Our target was a bacterial HTH iclR-type domain-containing protein, represented by this sequence: MTFPHEPYAVAQLAMSQLKSAIYLLLKDAKSVGMKNSEIGRALGIYTGHVEHEGHISRTLLSIMEAEGVVEQNKETKLWSLKKI

The starting binder was an antibody Fv: VH: QVQLVQSGAEVKKPGASVKVSCKASGYTFTNYNINWMRQAPGQGLEWMGWIFVKKDKPKYADKFQGRVTFTLDTSISTAYMELSRLRSDDTAVYYCAREGLGIRGFDYWGQGTLVTVSS VL: DVVMTQSPLSLPVTLGQPASISCRSSQSLLAFYGIILLHWYLQKPGQSPQLLIYKASNRFSGVPDRFSGSGSGTDFTLKISRVEAEDVGVYYCMQDLYEPDTFGQGTKLEIK

Computed backbone of the complex, before any changes:
Amino acid sequence: MTFPHEPYAVAQLAMSQLKSAIYLLLKDAKSVGMKNSEIGRALGIYTGHVEHEGHISRTLLSIMEAEGVVEQNKETKLWSLKKI
Amino acid sequence: QVQLVQSGAEVKKPGASVKVSCKASGYTFTNYNINWMRQAPGQGLEWMGWIFVKKDKPKYADKFQGRVTFTLDTSISTAYMELSRLRSDDTAVYYCAREGLGIRGFDYWGQGTLVTVSS
Amino acid sequence: DVVMTQSPLSLPVTLGQPASISCRSSQSLLAFYGIILLHWYLQKPGQSPQLLIYKASNRFSGVPDRFSGSGSGTDFTLKISRVEAEDVGVYYCMQDLYEPDTFGQGTKLEIK
Repeated sequence: MTFPHEPYAVAQLAMSQLKSAIYLLLKDAKSVGMKNSEIGRALGIYTGHVEHEGHISRTLLSIMEAEGVVEQNKETKLWSLKKI
Repeated sequence: QVQLVQSGAEVKKPGASVKVSCKASGYTFTNYNINWMRQAPGQGLEWMGWIFVKKDKPKYADKFQGRVTFTLDTSISTAYMELSRLRSDDTAVYYCAREGLGIRGFDYWGQGTLVTVSS
Repeated sequence: DVVMTQSPLSLPVTLGQPASISCRSSQSLLAFYGIILLHWYLQKPGQSPQLLIYKASNRFSGVPDRFSGSGSGTDFTLKISRVEAEDVGVYYCMQDLYEPDTFGQGTKLEIK
């Protein structure tokens, strides 16, 4: 398919690829799960201002949680794939 | 270059246990998980379970639950599989394999360890 | 458990000709975001398995481009555009969306 505008298409693909990376990382962690900081560091997106380094992965996890893909254990703060 | 080197062939009697080692090199051992498979002579591949290396947390396929144990020695980048109460139908080549980051498939395999169980 | 069914189980092929191997899963292997958790391995005679194709259609590093994978849902195909002598061995599909991870029965490719 031809995309109507390259920057928009690039942004949509980038978002999909970041979510896919988180999905696959959590698939590898299976039922053990991962903390947000572990996810961010593993993907090289644990960066930005001091004390806000985890915001990129946290935002993506929040979106994926709303999409029904991931869940967080409220006591351990570990993220995992929502069971199918 | 990534390499998984397994311990040598073993011959065991029924009722014994076997412990197979899998030494990793060429990568950061704690960043990848290890899966264990086996293959009976002339047969296909069977998944036995895996270990989440970073957290030292094993998971076993139901068929092997209670007979198999996966352990690690991270100081020497080595994973172990121990299978107890061996039976003749446990005769197989046992493989360790690394789960690829982002790939999910098993990107590198050990050379295999033949375990023969005979009376 | 997800049953993986390969066909054919035996595949004699003339050198230089194409080959096609089918794999069918008892459940869809399509995960979120279009990820397909289906992989292909080749086990050459006397060797351990080696990864060929991951996530249905991605060639692993060093795999010749005569190998290609396709499919979605429950039906998957591995194609070799022109069979060479080094392609002899047993081909396995595997899924890892559902535990336990399960393999197909294998397809033995031979030169006739």

All the structures here were predicted by computer, and the effects were scored at their interfaces rather than measured. Antibody residues carry HC or LC, for heavy or light chain, and are numbered sequentially along each chain. Residues without a prefix belong to the target.

Picture the site in two halves. The first light-chain CDR loop lay against a helical surface around S20, Y23 and L24, reaching M64, E67 and V69. The heavy chain met D28, A29 and the following loop through K30 and V32. Both chains touched K27, in between.

Trial 1 was HC F52R/LC D101N. The phenylalanine had rested on A29 and V32, while the aspartate only grazed K30. Predicted binding was reduced, and the start remained our working design. The complex could not be modelled reliably, so there were no contacts to explain the result.

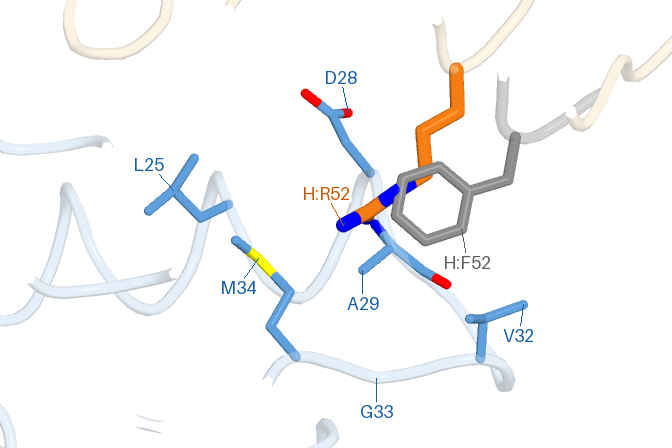
HC F52R is shown near D28, A29 and V32, with the old side chain gray, the new one orange and target residues blue. Throughout, dashed lines are the polar contacts of just the one model drawn; a bond that most other predictions lack is treated as absent in the text.

Trial 2 changed the same two residues, beside A29, V32 and K30, with HC F52Y/LC D101Y. Predicted binding improved greatly, and this became the working design. HC Y52 kept the ring's packing, and LC Y101 hydrogen-bonded to K30. That lysine switched its salt bridge from LC E99 to HC E99, while HC K55 lost a bond to the G33 backbone. The new arrangement around K30 may have helped, though neither tyrosine was tested alone.

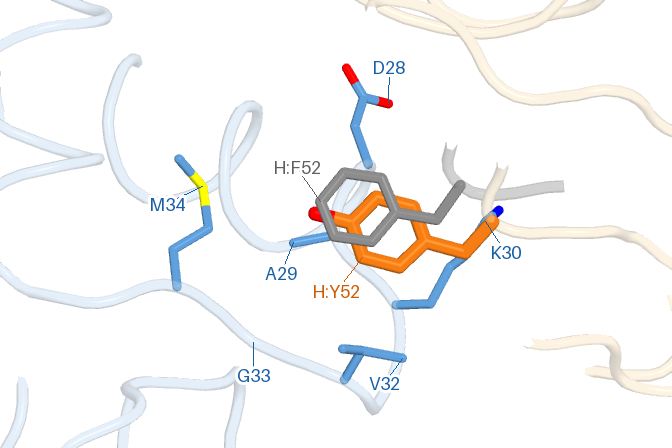
HC F52Y is shown beside A29, K30 and V32.

In trial 3, HC N33V/LC L97Q replaced an asparagine bonded to the D28 backbone and a leucine that lay against I84 and bonded through its own backbone to K27. The result was a large reduction in predicted binding. The valine touched K30 but could not supply the hydrogen bond, and the glutamine kept only the K27 bond. Either loss could have mattered.

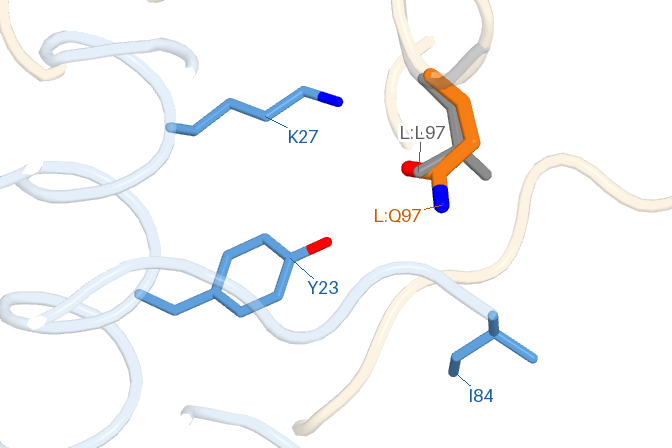
LC L97Q is shown with Y23, K27 and I84.

Trial 4, LC I35T/LC Y98V, changed an isoleucine nestled against S20, Y23 and L24 and a tyrosine resting on I84. This pair reduced predicted binding. The threonine hydrogen-bonded to S20, the valine found no lasting partner, and the links from HC N33 to D28 and HC E99 to K30 disappeared. The contacts gained apparently did not repay the lost packing and bonds.

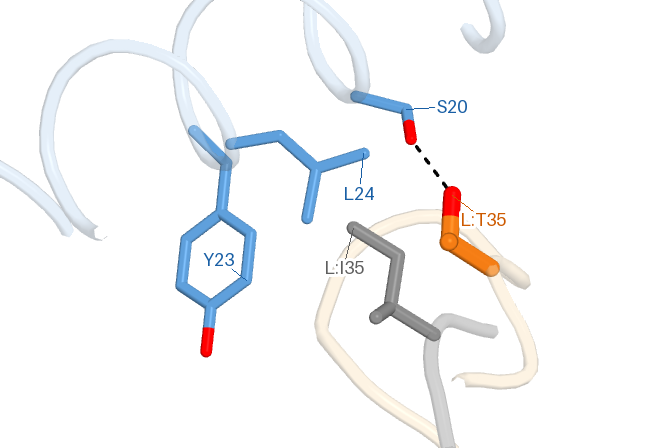
LC I35T is shown against S20, Y23 and L24.

Trial 5 was a single mutation, LC F32L, at a ring that sat on Y23 and V69. Predicted binding was sharply reduced. No dependable model of the complex emerged, but the result suggested that hydrophobicity alone could not stand in for a flat aromatic ring.

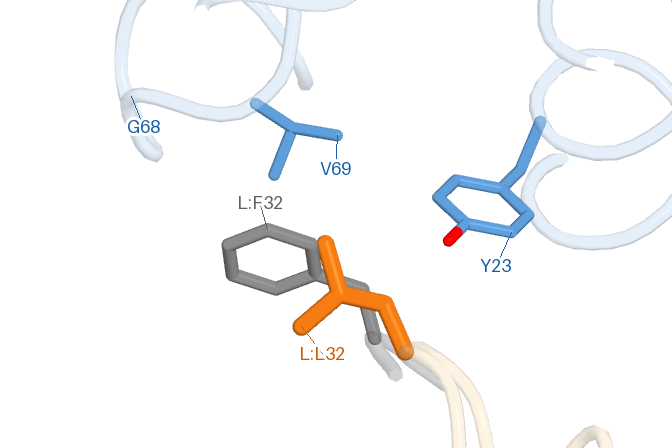
LC F32L is shown near Y23, G68 and V69.

Trial 6 replaced that same ring on Y23 and V69, through LC F32H. Here predicted binding was reduced, though less severely. Histidine retained both contacts, so its flat shape probably fitted, while its smaller, more polar ring made a poorer packing partner.

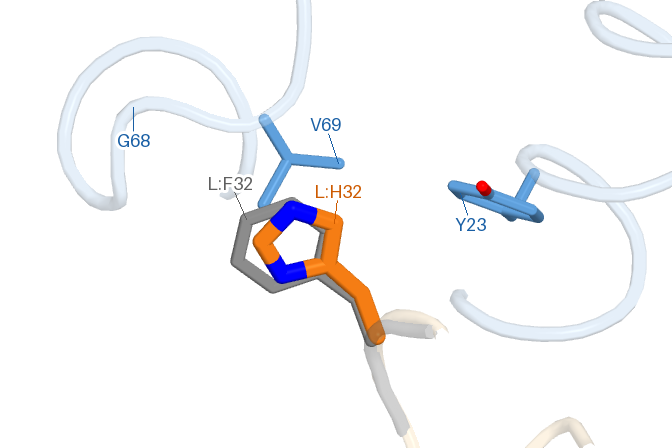
LC F32H is shown near Y23, G68 and V69.

For trial 7, HC R104Q/LC F32Y, consider the charges. The arginine had formed a salt bridge with D28 but also sat near the positive K27 and K30; the phenylalanine still lay on Y23 and V69. Predicted binding improved, and both mutations entered the working design. The glutamine hydrogen-bonded to D28 and packed against L24 and K27, and the tyrosine preserved the ring's contacts. K27 also traded a bond to the LC L97 backbone for one to LC Y101. Relief of charge repulsion was a plausible reason, but the tyrosine may have contributed too.

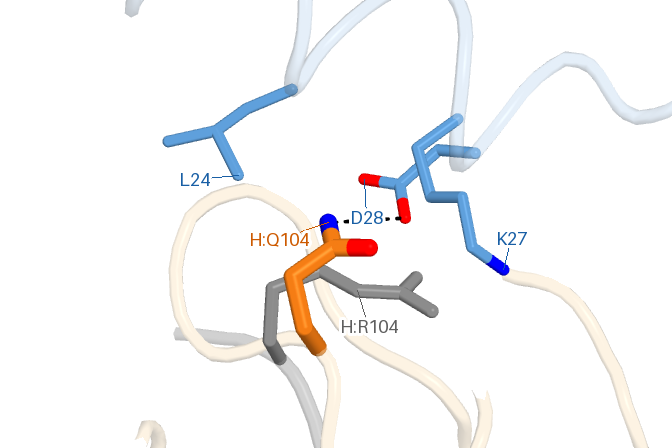
HC R104Q is shown with L24, K27 and D28.

Trial 8, HC E99I/HC Q104I, exchanged the glutamate paired with K30 and that glutamine beside L24, K27 and D28. It greatly reduced predicted binding. HC I99 only brushed D28, HC I104 held no stable contact, and the HC L101 backbone lost its bond to D28. Nonpolar side chains presumably left this charged patch short of partners.

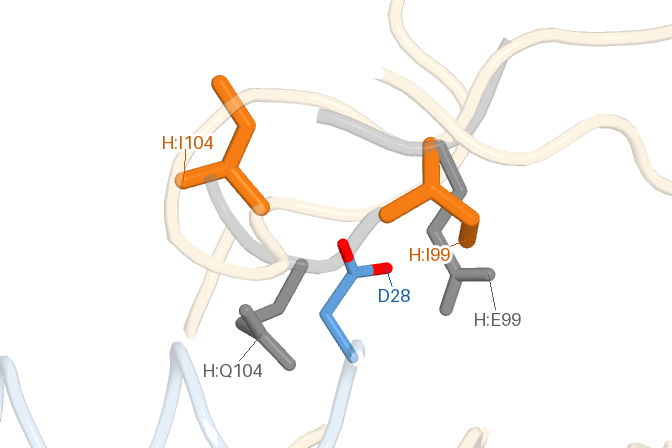
HC E99I/HC Q104I is shown near D28, with the old binder laid onto the new pose.

With trial 9 came HC W50Q/HC K57R, where tryptophan had leaned on K30 and lysine on V32. Predicted binding was much reduced. Both replacements touched the same partners, and HC K55 gained a salt bridge to E38, but HC L101 and HC Q104 lost their bonds to D28. Perhaps the broad tryptophan ring had helped seat the heavy chain, although the paired change left the cause open.

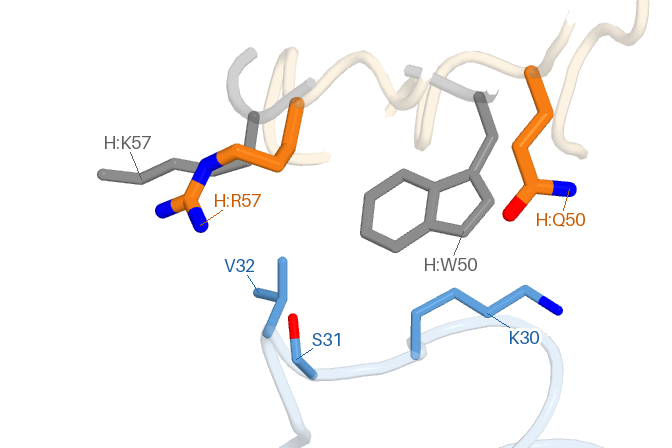
HC W50Q/HC K57R is shown along K30, S31 and V32.

Trial 10, HC Y52N/LC Y101D, changed two tyrosines, the first lying on A29 and V32, the second bonded to K27 and K30. A large reduction in predicted binding followed. The asparagine scarcely reached D28, the aspartate made no persistent contact, and K30 returned from HC E99 to LC E99. Both side chains were probably too short to do the tyrosines' work, even with aspartate's complementary charge.

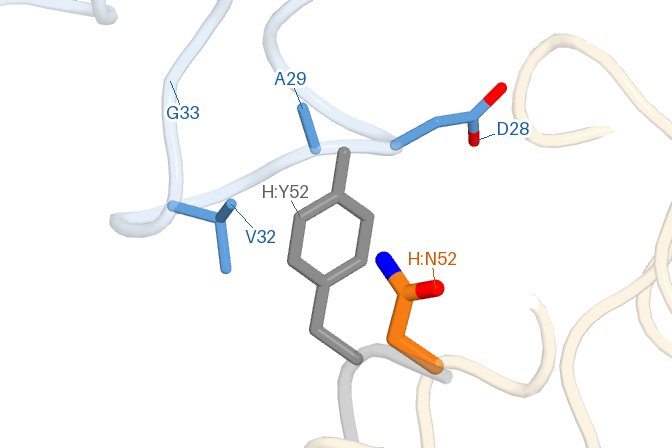
HC Y52N is shown beside D28, A29 and V32.

In trial 11, HC Y52Q/LC D96P altered the ring on A29 and V32 and an aspartate whose backbone bonded to K27. Together they reduced predicted binding. Proline preserved that backbone bond, and glutamine bonded to the A29 backbone while touching K30 and V32. However, the bonds from HC L101 to D28 and LC Y101 to K27 were lost, which may have outweighed the gains.

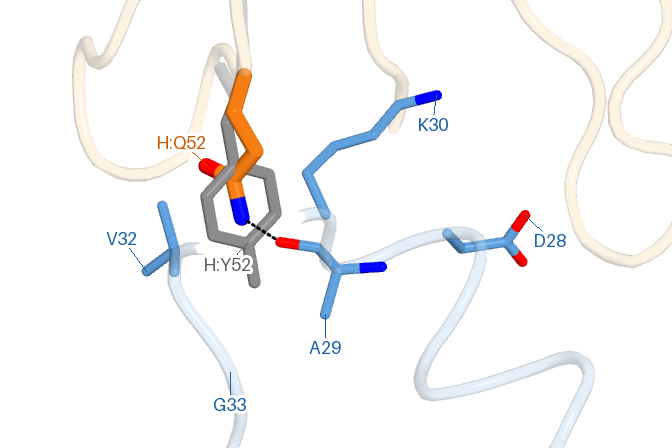
HC Y52Q is shown beside A29, K30 and V32.

Trial 13 would revisit that position, but first

Trial 12 was LC Y33T. This tyrosine had spread across K19, S20, Y23, M64 and V69 and hydrogen-bonded to E67. With threonine, predicted binding was reduced. The new residue offered only a hydrogen bond to S20, and the third heavy-chain loop rearranged its contacts. A small side chain seemed unable to cover so wide a surface.

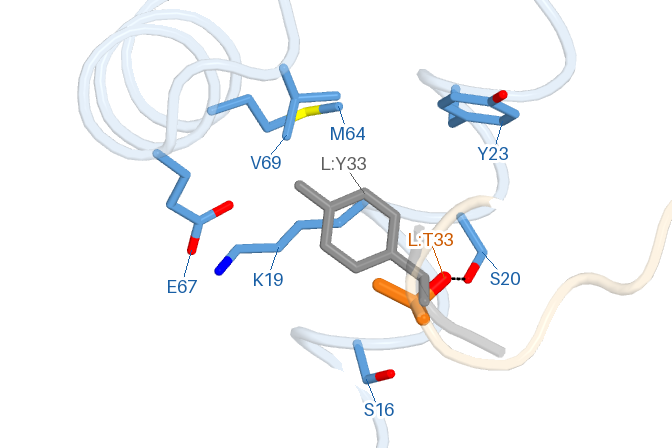
LC Y33T is shown among K19, S20, Y23, M64, E67 and V69.

Trial 13 changed the tyrosine on A29 and V32 by itself, with HC Y52K. The mutation reduced predicted binding. Lysine kept both packing partners and added a salt bridge and a hydrogen bond to D28. Yet HC L101 and HC Q104 lost their own bonds to D28, and LC Y101 let go of K27. One reading is that the lysine displaced a network that the ring had left intact.

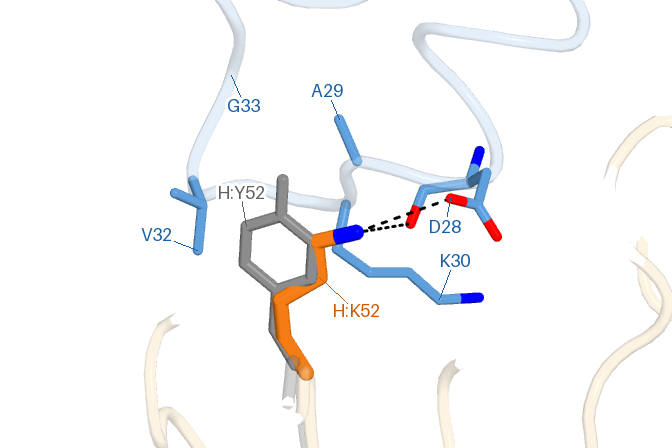
HC Y52K is shown with D28, A29 and V32.

Trial 14, LC Y32M/LC Y101D, replaced the ring on Y23 and V69 and the tyrosine bonded to K27 and K30. Predicted binding was strongly reduced. The antibody's placement was too uncertain to read contacts from, though the result agreed with earlier hints that both positions suited aromatic residues.

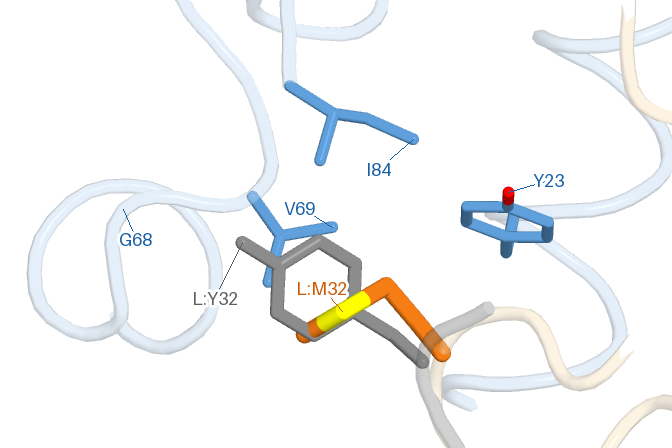
LC Y32M is shown near Y23, V69 and I84.

In trial 15, LC Y33W/LC K55I changed the tyrosine spanning K19, S20, Y23, M64, E67 and V69, along with a lysine that just skimmed L24. The reduction in predicted binding was large. Tryptophan kept much of the packing but lost V69 and the E67 bond, the isoleucine had no regular partner, and heavy-chain contacts with L24, K27 and D28 fell away. The bulkier ring may have fitted poorly, but its effect could not be separated from the isoleucine's.

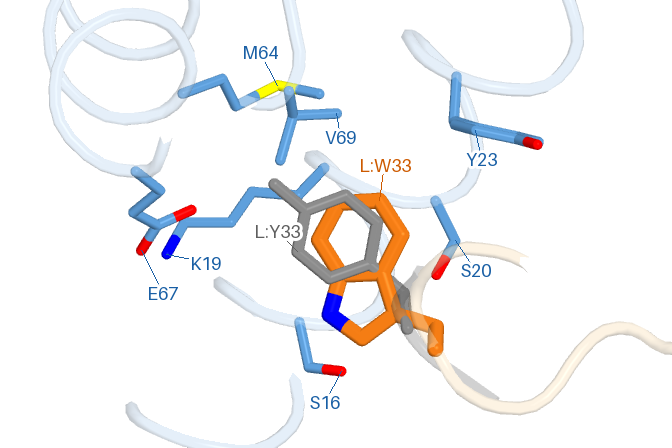
LC Y33W is shown among K19, S20, Y23, M64, E67 and V69.

Trial 16, HC I103S, changed an isoleucine that had no consistent contact with the target. Predicted binding improved, and the serine joined the working design. It made only glancing contact with L24, K27 and D28, while HC L101 lost its D28 bond and HC Q104 its packing. The contacts did not explain the gain; a small polar residue may simply have sat more comfortably beside this charged patch.

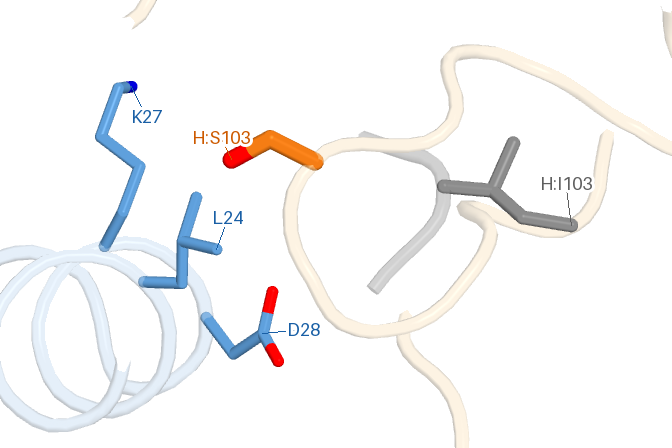
HC I103S is shown near L24, K27 and D28, with the old binder laid onto the new pose.

The best design in the series therefore carried HC F52Y/HC I103S/HC R104Q and LC F32Y/LC D101Y. Its predicted binding was greatly improved over the start, and its interface was modelled with confidence. Its sequence was: VH: QVQLVQSGAEVKKPGASVKVSCKASGYTFTNYNINWMRQAPGQGLEWMGWIYVKKDKPKYADKFQGRVTFTLDTSISTAYMELSRLRSDDTAVYYCAREGLGSQGFDYWGQGTLVTVSS VL: DVVMTQSPLSLPVTLGQPASISCRSSQSLLAYYGIILLHWYLQKPGQSPQLLIYKASNRFSGVPDRFSGSGSGTDFTLKISRVEAEDVGVYYCMQDLYEPYTFGQGTKLEIK

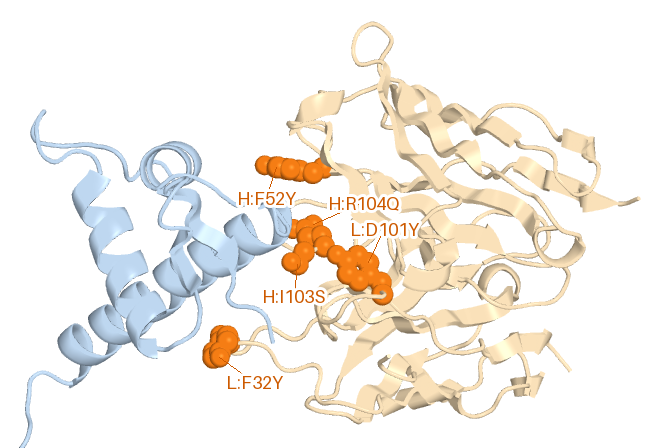
The whole final complex is shown with the target pale blue, the binder pale orange and the side chains that differ from the start as orange spheres.

So what did this target want? On the helical side, the predictions favored aromatic and hydrophobic cover: phenylalanine or tyrosine at LC 32 against Y23 and V69, and tyrosine at LC 33, broad enough to cover the surface and able to bond to E67. Paired mutations also supported keeping LC I35 against the helix, and LC L97 and LC Y98 on I84.

Around K27, D28 and K30, they favored polar partners with enough reach: HC N33 for the D28 backbone, and HC E99 and LC Y101 for K30. The backbones of HC G102 and LC D96 added bonds to D28 and K27. Nearby, the preferred residues were neutral and polar, serine at HC 103 and glutamine at HC 104. Over the target's loop, rings fared best, HC W50 on K30 and HC Y52 on A29 and V32, although much of this evidence also came from pairs.

The predictions argued against replacing those rings with small or flexible side chains, putting nonpolar residues where the charged patch had polar partners, and adding positive charge at HC 52, even when it brought a new salt bridge.